A binder for this site on a DUF4279 domain-containing protein from Pseudomonadota faced a mixed chemical problem: a largely helical surface where acidic, basic and nonpolar side chains lay side by side, each calling for a different partner.

The target sequence was: MTAIKRLMQLDFQLLGTTTPPKEISTATGISPDVELEQGERNRELNLPRQNVWSIKSKVKSEVLAEHWEDLERSLKPSIVAIKDAAQTGRAVFTVVVTGEGRIPSIQIPSGMSMFAGLVNAVIDIDHLQY

The starting antibody Fv, numbered sequentially along each chain, was: VH: QVQLQESGPGLVKPSETLSLTCTVSGFSVRKFLVHWVRQAPGKGLEWLGVISARKITYYNTPFTSRLTISVDTSKNQFSLKLSSVTAADTAVYYCARFGGNALDHWGQGTLVTVSS VL: EIVLTQSPDFQSVTPKEKVTITCRASQSIEEFLHWYQQKPDQSPKLLIKHATESISGIPSRFSGSGSGTDFTLTINSLEAEDAATYYCQQQFFVLLTFGQGTKLEIK

Folding the sequences together gives this model.
């Protein structure tokens, strides 16, 4: 019996903030995975089309709680700074689940739900089936 | 060079309002959180609260009814008001910057004595 | 309501000794604990963040360990200038708390 391989990723993003991404990094003390000002990669095409600041979980797991445990080490101590920056744009948790077959249930940890509520983050669940 | 300096009256009468200012330099009040911490003579550190540039504010539970922390971005200043003071509020008051996920820079502190 | 309890409250120590100070949290705070040093008539100074991370400009004789509820600050080969009060501080969530402090005196 071969287990169906599933890929799960959890990202936290601050999008379209008027606070510059480098200032978010300074205020939070977090080194993000993406730190781009609007147009920084291509001024003529205006790419990215908005400021982007994001961190990505580094664990390999099919359990969302383990991804949250990885991110919360950075996010929890900085919640006030994150909430401050989020007021100038929007906060998003993105859960990406990629794989074949039956879509599994996704259990959102209570700590993740609470954090999302406090910073007014959307939880966006994206199923990528191949 | 990051610096924070507390200032205000050193003597306050009981039942009145204690009012302090934290003047900062070497960083923008728009970019960093500032915390207030106090220390009664011979005692430990007691966290009072935090404010962000966009006025997101949290207070330590015992102080929620008496404490106001504010920011004036045009003056690069943070302020603290503590109402209805008693002798128990006698302390050195510090402001401190939150950076690098810790209170990384502290003011020198200012002593406030509550006495008749 | 996270209470931090330090041990001992006071310790008289001899230069060059190894000194340990403990901090216990009333609930798990993972690694979100910092250590501060306060010398007489001075402001607190950050020594260790996130239980174990060193701070630039702090002598290497200071180290931190622990996670969850039990944390330790260690001073290897104490120097006279280390006479101070030491505080742990938690930052598990929004509300911060400090331990009651540990005063070290030399001799």
């Amino acid at each position: 019996m071969t287990a169906i391989k599933r890929l799960m990723q959890l990202d936290f993003q601050l999008l379209g903030t008027t606070t510059p991404p480098k200032e978010i990094s300074t205020a939070t003390g977090i080194s993000p995975d993406v730190e781009l000002e609007q147009g920084e990669r291509n001024r003529e095409l205006n790419l990215p089309r908005q400021n982007v600041w994001s961190i990505k979980s580094k664990v390999k797991s099919e359990v969302l709680a383990e991804h949250w445990e990885d991110l919360e080490r950075s996010l929890k101590p900085s919640i006030v700074a994150i909430k401050d920056a989020a007021q100038t744009g929007r906060a998003v948790f993105t859960v990406v689940v990629t794989g074949e077959g039956r879509i599994p249930s996704i259990q959102i940890p209570s700590g993740m739900s609470m954090f999302a509520g406090l910073v007014n983050a959307v939880i966006d669940i994206d199923h990528l089936q191949y | 060079q990051v610096q924070l300096q507390e200032s205000g009256p050193g003597l306050v009468k009981p039942s009145e309002t204690l009012s302090l200012t934290c003047t900062v330099s070497g960083f923008s009040v728009r970019k960093f959180l500032v915390h207030w911490v106090r220390q009664a003579p011979g005692k430990g550190l007691e966290w009072l609260g935090v404010i962000s540039a966009r006025k997101i504010t949290y207070y330590n539970t015992p102080f929620t009814s008496r404490l106001t922390i504010s920011v004036d971005t045009s003056k690069n200043q943070f302020s603290l008001k503590l109402s209805s003071v008693t002798a128990a509020d006698t302390a050195v008051y510090y402001c401190a910057r939150f950076g690098g996920n810790a209170l990384d820079h502290w003011g020198q502190g200012t002593l406030v004595t509550v006495s008749s | 309501e996270i209470v931090l309890t330090q041990s001992p409250d006071f310790q008289s120590v001899t230069p060059k000794e190894k000194v340990t100070i403990t901090c216990r949290a009333s609930q798990s705070i993972e690694e979100f604990l910092h250590w501060y040093q306060q010398k007489p008539d001075q402001s607190p100074k950050l020594l260790i963040k996130h239980a174990t991370e060193s701070i630039s400009g702090i002598p290497s004789r200071f180290s931190g360990s622990g996670s969850g509820t039990d944390f330790t600050l260690t001073i290897n080969s104490l120097e006279a200038e280390d006479a101070a009060t030491y505080y742990c501080q938690q930052q598990f969530f929004v509300l911060l708390t400090f331990g009651q402090g540990t005063k070290l005196e030399i001799k």

All structures and outcomes here were computed predictions, not measurements. In the starting model, the heavy chain met target E23, T26 and the stretch from S78 to T88, while the light chain lay around target R73 and P77. Each mutant was built on, and compared with, the best design so far, called the baseline.

Relative to the starting design, light-chain E30→K seemed to strongly favor complex formation. The glutamate in CDR-L1 had sat near the like charge of target E72, whereas lysine packed against E72 and formed a salt bridge, probably turning repulsion into attraction. Hydrogen bonds to target K76 and K83 also appeared elsewhere. This mutant became the baseline.

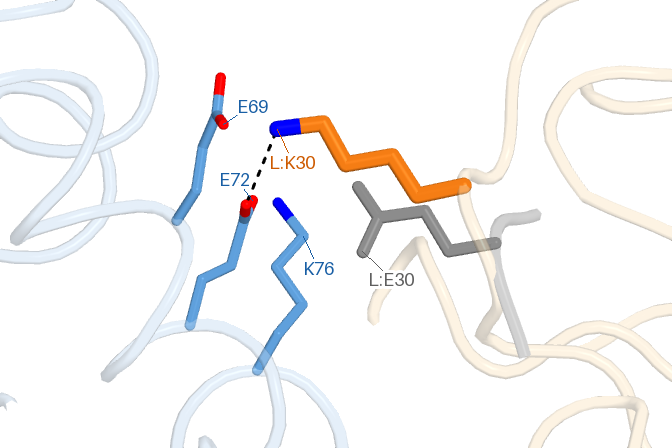
Light-chain E30→K is shown near target E69, E72 and K76, with the old side chain gray, the new one orange and target residues blue. The close-ups each come from a single predicted structure, whose polar contacts are dashed; only those that persist from model to model count as bonds in the text.

As a result of heavy-chain R54→S and light-chain E31→I, predicted affinity fell sharply. Serine hydrogen-bonded to target D84 and Q87, but gave up the arginine's salt bridge to D84, its bond to T19 and its packing. Isoleucine still lay against target R73 but could not pair with its charge. Losing two salt bridges was a likely cause, though their shares could not be separated.

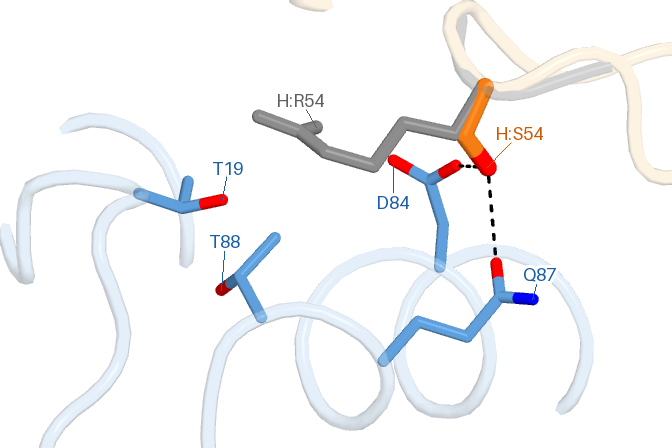
Heavy-chain R54→S is shown with target T19, D84, Q87 and T88.

Heavy-chain I56→Y was expected to leave the antibody far less able to bind. In CDR-H2, isoleucine had rested against target K83, D84 and Q87. The mutant could not be placed reliably, so crowding by the larger ring remained only a possibility.

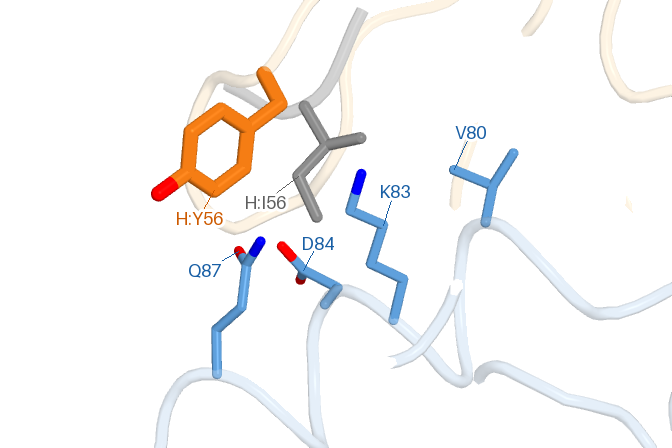
Heavy-chain I56→Y is shown with target V80, K83, D84 and Q87.

With heavy-chain I56→T and light-chain L96→I, modelled target engagement was greatly reduced. Threonine offered less nonpolar surface to the target helix, while the light-chain leucine had made no consistent contact. Again, no dependable structure emerged to explain the result.

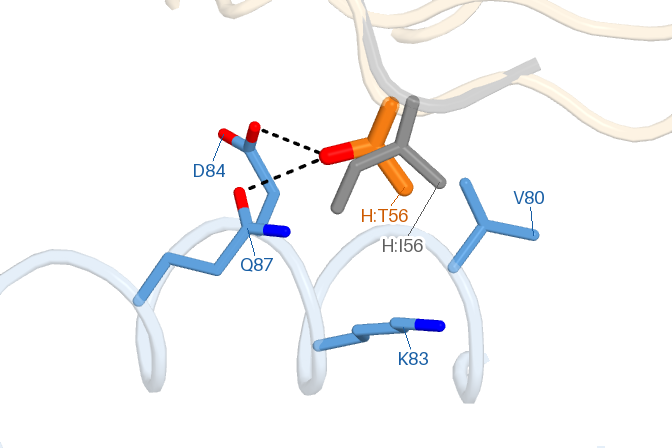
Heavy-chain I56→T is shown with target V80, K83, D84 and Q87.

Heavy-chain R30→F was predicted to strongly disfavor complex formation. In this baseline, the CDR-H1 arginine formed a salt bridge with target E23, whereas phenylalanine found no lasting partner. Contacts with target T28, P77 and S78 also vanished elsewhere, so the cost may have reached beyond one charge pair.

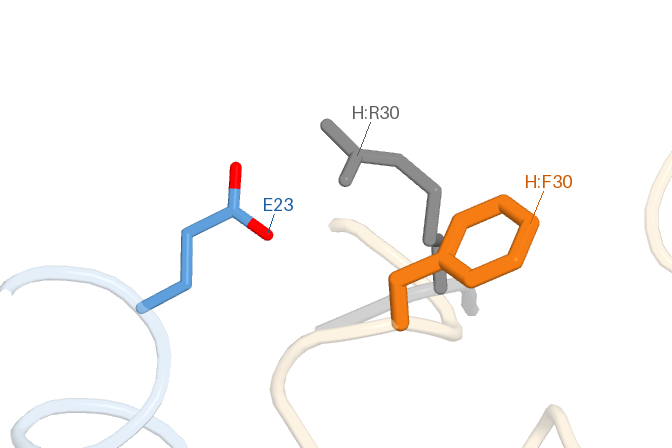
Heavy-chain R30→F is shown with target E23.

After heavy-chain R30→H and A53→H, computed affinity dropped steeply. Histidine at position 30 lost the bridge to target E23, and at position 53 it only grazed target D84, as alanine had. CDR-H3 also lost its hold on target T28 and S78, suggesting that the added rings unsettled the wider fit.

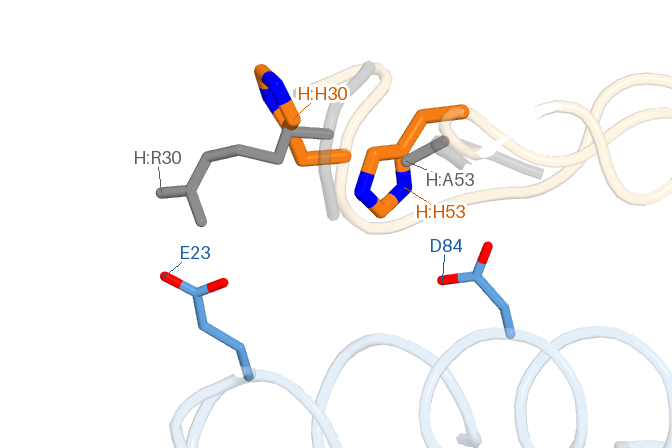
Heavy-chain A53→H and R30→H are shown with target E23 and D84.

The mutant combining heavy-chain F32→L and S52→T was predicted to be much less able to bind. Threonine preserved serine's hydrogen bond and packing with target D84, but leucine lost the ring's contact with target T26. The contacts pointed toward the leucine, although this pair alone could not establish that.

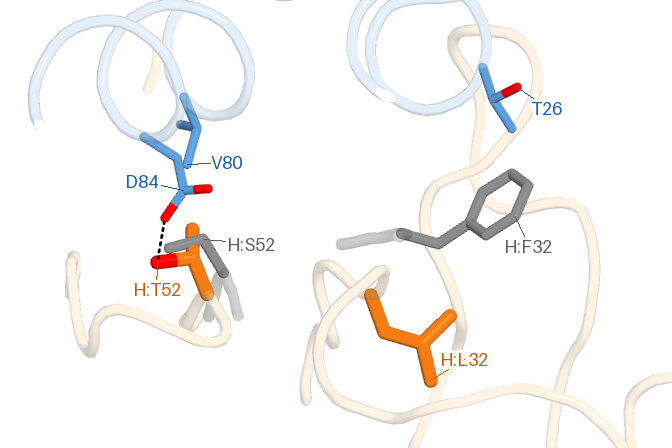
Heavy-chain S52→T and F32→L are shown with target T26, V80 and D84.

The modelled effect of heavy-chain V50→W was a large loss of target engagement. Valine had only brushed target V80, and the mutant gave no trustworthy pose. A light contact perhaps did not mean there was room for an indole ring.

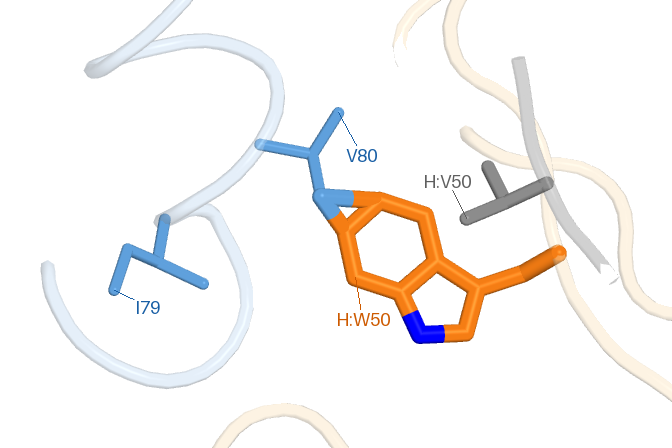
Heavy-chain V50→W is shown with target I79 and V80.

Together, heavy-chain K31→N and R54→N seemed to disfavor the modelled complex. At position 31, asparagine kept lysine's packing against target E23, added a hydrogen bond to it and reached T26. At position 54, it bonded to target D84 and Q87 but lost the salt bridge and the contacts with T19 and T88. These losses, with others elsewhere, apparently outweighed the gains.

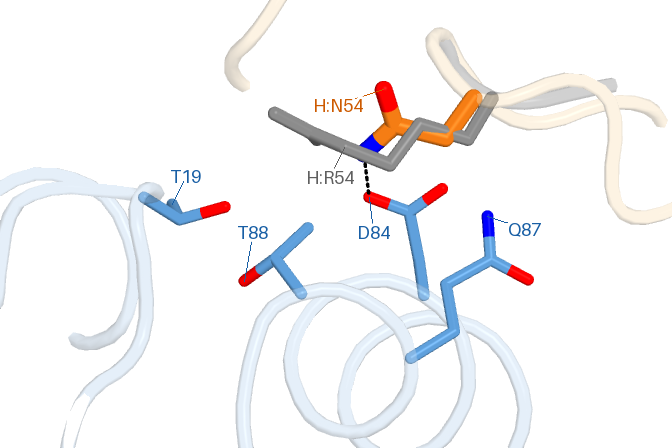
Heavy-chain R54→N is shown with target T19, D84, Q87 and T88.

As a result of heavy-chain K31→I, predicted affinity increased. Lysine had packed only against target E23 in the baseline, whereas isoleucine also covered T26 and A27. A branched nonpolar side chain probably suited this patch of helix, even though a CDR-H3 hydrogen bond to target T28 was lost. The change was carried forward.

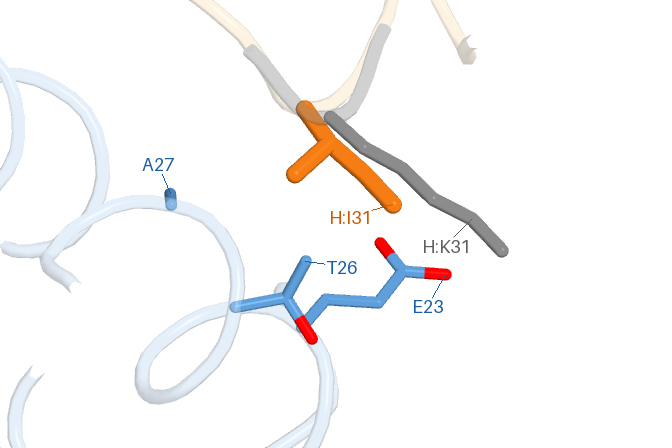
Heavy-chain K31→I is shown with target E23, T26 and A27.

Heavy-chain F32→L, now made alone, was expected to leave the antibody far less able to bind. Leucine merely skimmed target T26 and A27, where phenylalanine had packed against T26, and the bridge from heavy-chain R54 to target D84 disappeared. The ring may therefore have helped seat the neighboring loop too.

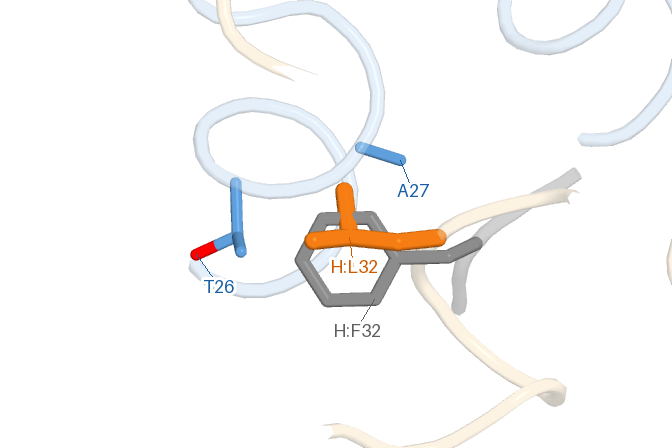
Heavy-chain F32→L is shown with target T26 and A27.

With heavy-chain R30→S and A53→P, computed target engagement improved, and both changes entered the baseline. By this stage the arginine scarcely reached target E23, so a small serine without a stable contact may have cost little. Proline, like alanine, only brushed target D84. The contacts did not explain the gain, though proline might have stiffened CDR-H2.

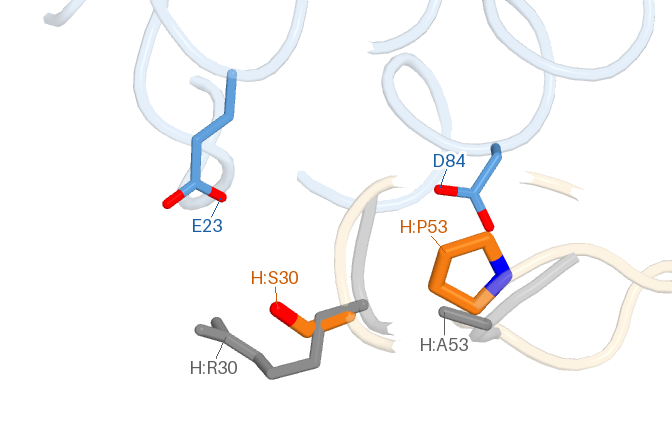
Heavy-chain A53→P and R30→S are shown with target E23 and D84.

Heavy-chain F98→I was predicted to disfavor complex formation. The CDR-H3 phenylalanine had leaned on target S78, while isoleucine made no persistent contact, presumably because it lacked the ring's reach.

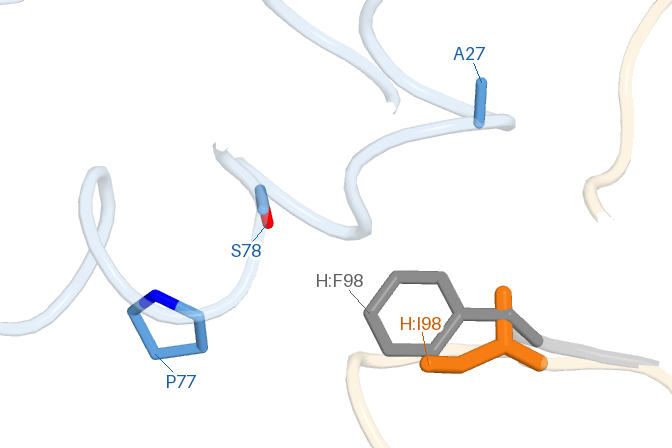
Heavy-chain F98→I is shown with target A27, P77 and S78.

Following heavy-chain I56→W and light-chain Q91→W, computed affinity decreased greatly. The light-chain tryptophan still met target P77, but the heavy-chain one kept only target K83, losing D84 and Q87. Neither change was isolated, yet all three mutants at heavy-chain position 56 were consistent with a preference for isoleucine's size and nonpolar character.

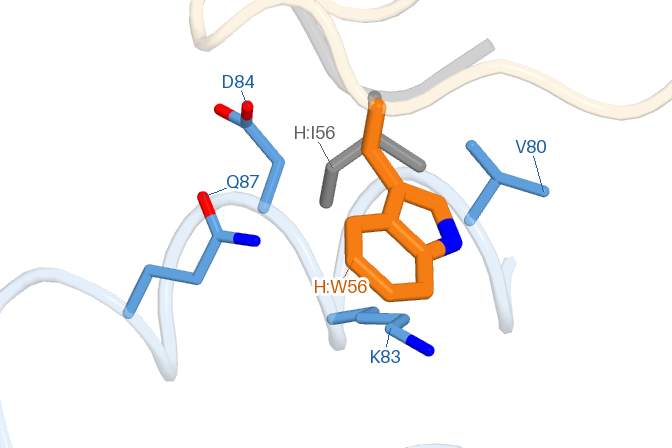
Heavy-chain I56→W is shown with target V80, K83, D84 and Q87.

The heavy-chain P53→K mutant was modelled as much less able to bind. Where proline had hardly met target D84, lysine packed against it, made a backbone hydrogen bond and formed a salt bridge with target E23. However, heavy-chain L33 and S52 lost packing against target A81 and D84, respectively, and heavy-chain R54 lost its bond to target T19. The new contacts seemingly came at the expense of established ones.

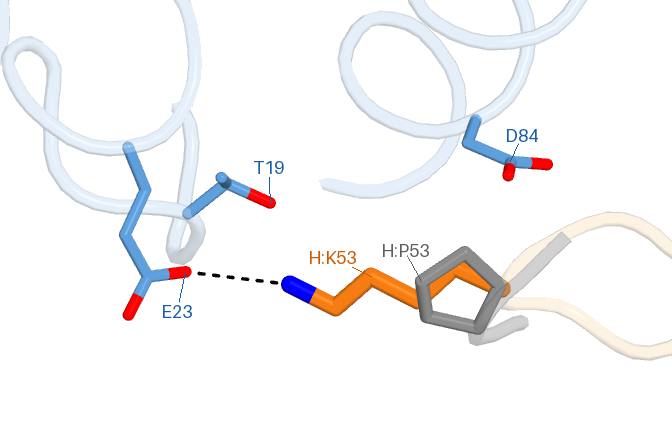
Heavy-chain P53→K is shown with target T19, E23 and D84.

The predicted effect of light-chain Q91→V and F92→R was sharply reduced engagement. Valine retained little of glutamine's packing against target P77, and arginine traded phenylalanine's contact with target K76 for a salt bridge to E72. Light-chain F32 also lost contact with target E72 and K76. The extra charge pair apparently could not repay the lost packing.

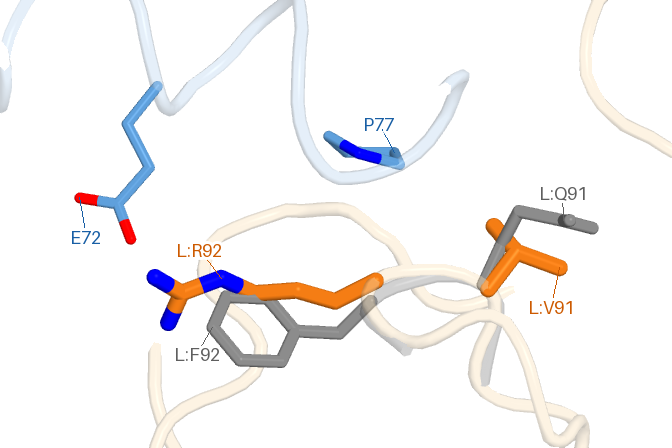
Light-chain F92→R and Q91→V are shown with target E72 and P77, with the old binder overlaid on the new pose.

Heavy-chain N101→Q with light-chain F92→D seemed to favor the modelled complex, and both were kept. Glutamine, one carbon longer than asparagine, preserved the contacts with target P77 and S78 and added hydrogen bonds to the backbone of T28 and S74. Aspartate gave up the packing against target K76, but light-chain F93 gained contacts with K76 and F115 of the target. The longer amide offered a plausible explanation, though neither change was tested alone.

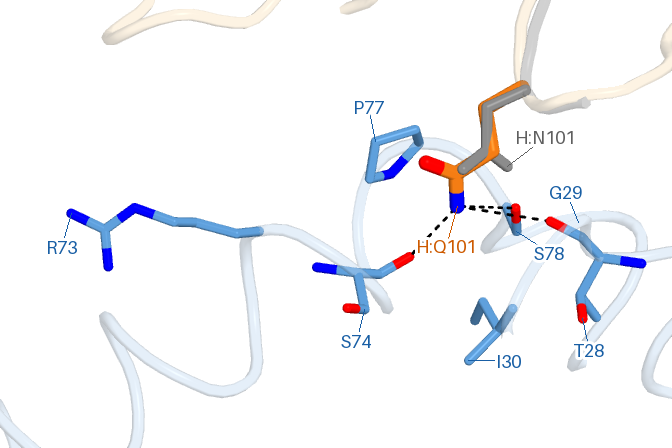
Heavy-chain N101→Q is shown with target T28, G29, I30, R73, S74, P77 and S78.

The best design overall carried heavy-chain R30→S, K31→I, A53→P and N101→Q with light-chain E30→K and F92→D, and was predicted to bind far better than the start.

Its sequence was: VH: QVQLQESGPGLVKPSETLSLTCTVSGFSVSIFLVHWVRQAPGKGLEWLGVISPRKITYYNTPFTSRLTISVDTSKNQFSLKLSSVTAADTAVYYCARFGGQALDHWGQGTLVTVSS VL: EIVLTQSPDFQSVTPKEKVTITCRASQSIKEFLHWYQQKPDQSPKLLIKHATESISGIPSRFSGSGSGTDFTLTINSLEAEDAATYYCQQQDFVLLTFGQGTKLEIK

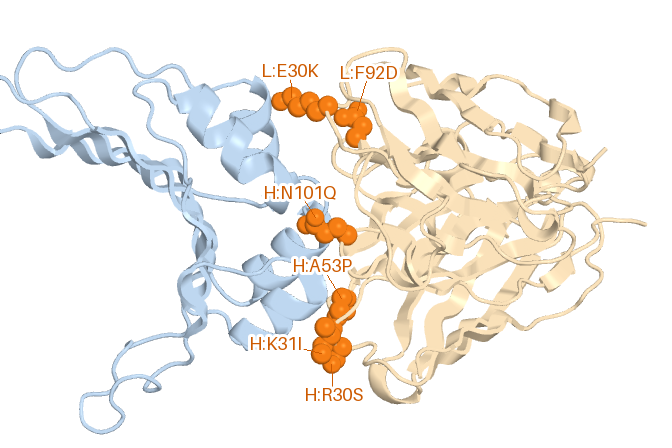
The whole final complex is shown with the target pale blue, the binder pale orange and side chains that differ from the start as orange spheres.

For this target, the predictions favored complementary charges: light-chain K30 against target E72 and, on evidence from paired changes, light-chain E31 against target R73 and heavy-chain R54 against target D84. They favored branched nonpolar side chains at heavy-chain positions 31 and 56, and aromatic rings at heavy-chain positions 32 and 98. Around target P77, the preferred design placed hydrogen-bonding glutamines at heavy-chain 101 and light-chain 91, while light-chain F93 covered the nonpolar target residues M114, F115 and L118. The predictions argued against an acid at light-chain 30, bulky rings at heavy-chain 30, 50 or 56, lysine at heavy-chain 53, and new salt bridges bought at the price of existing packing.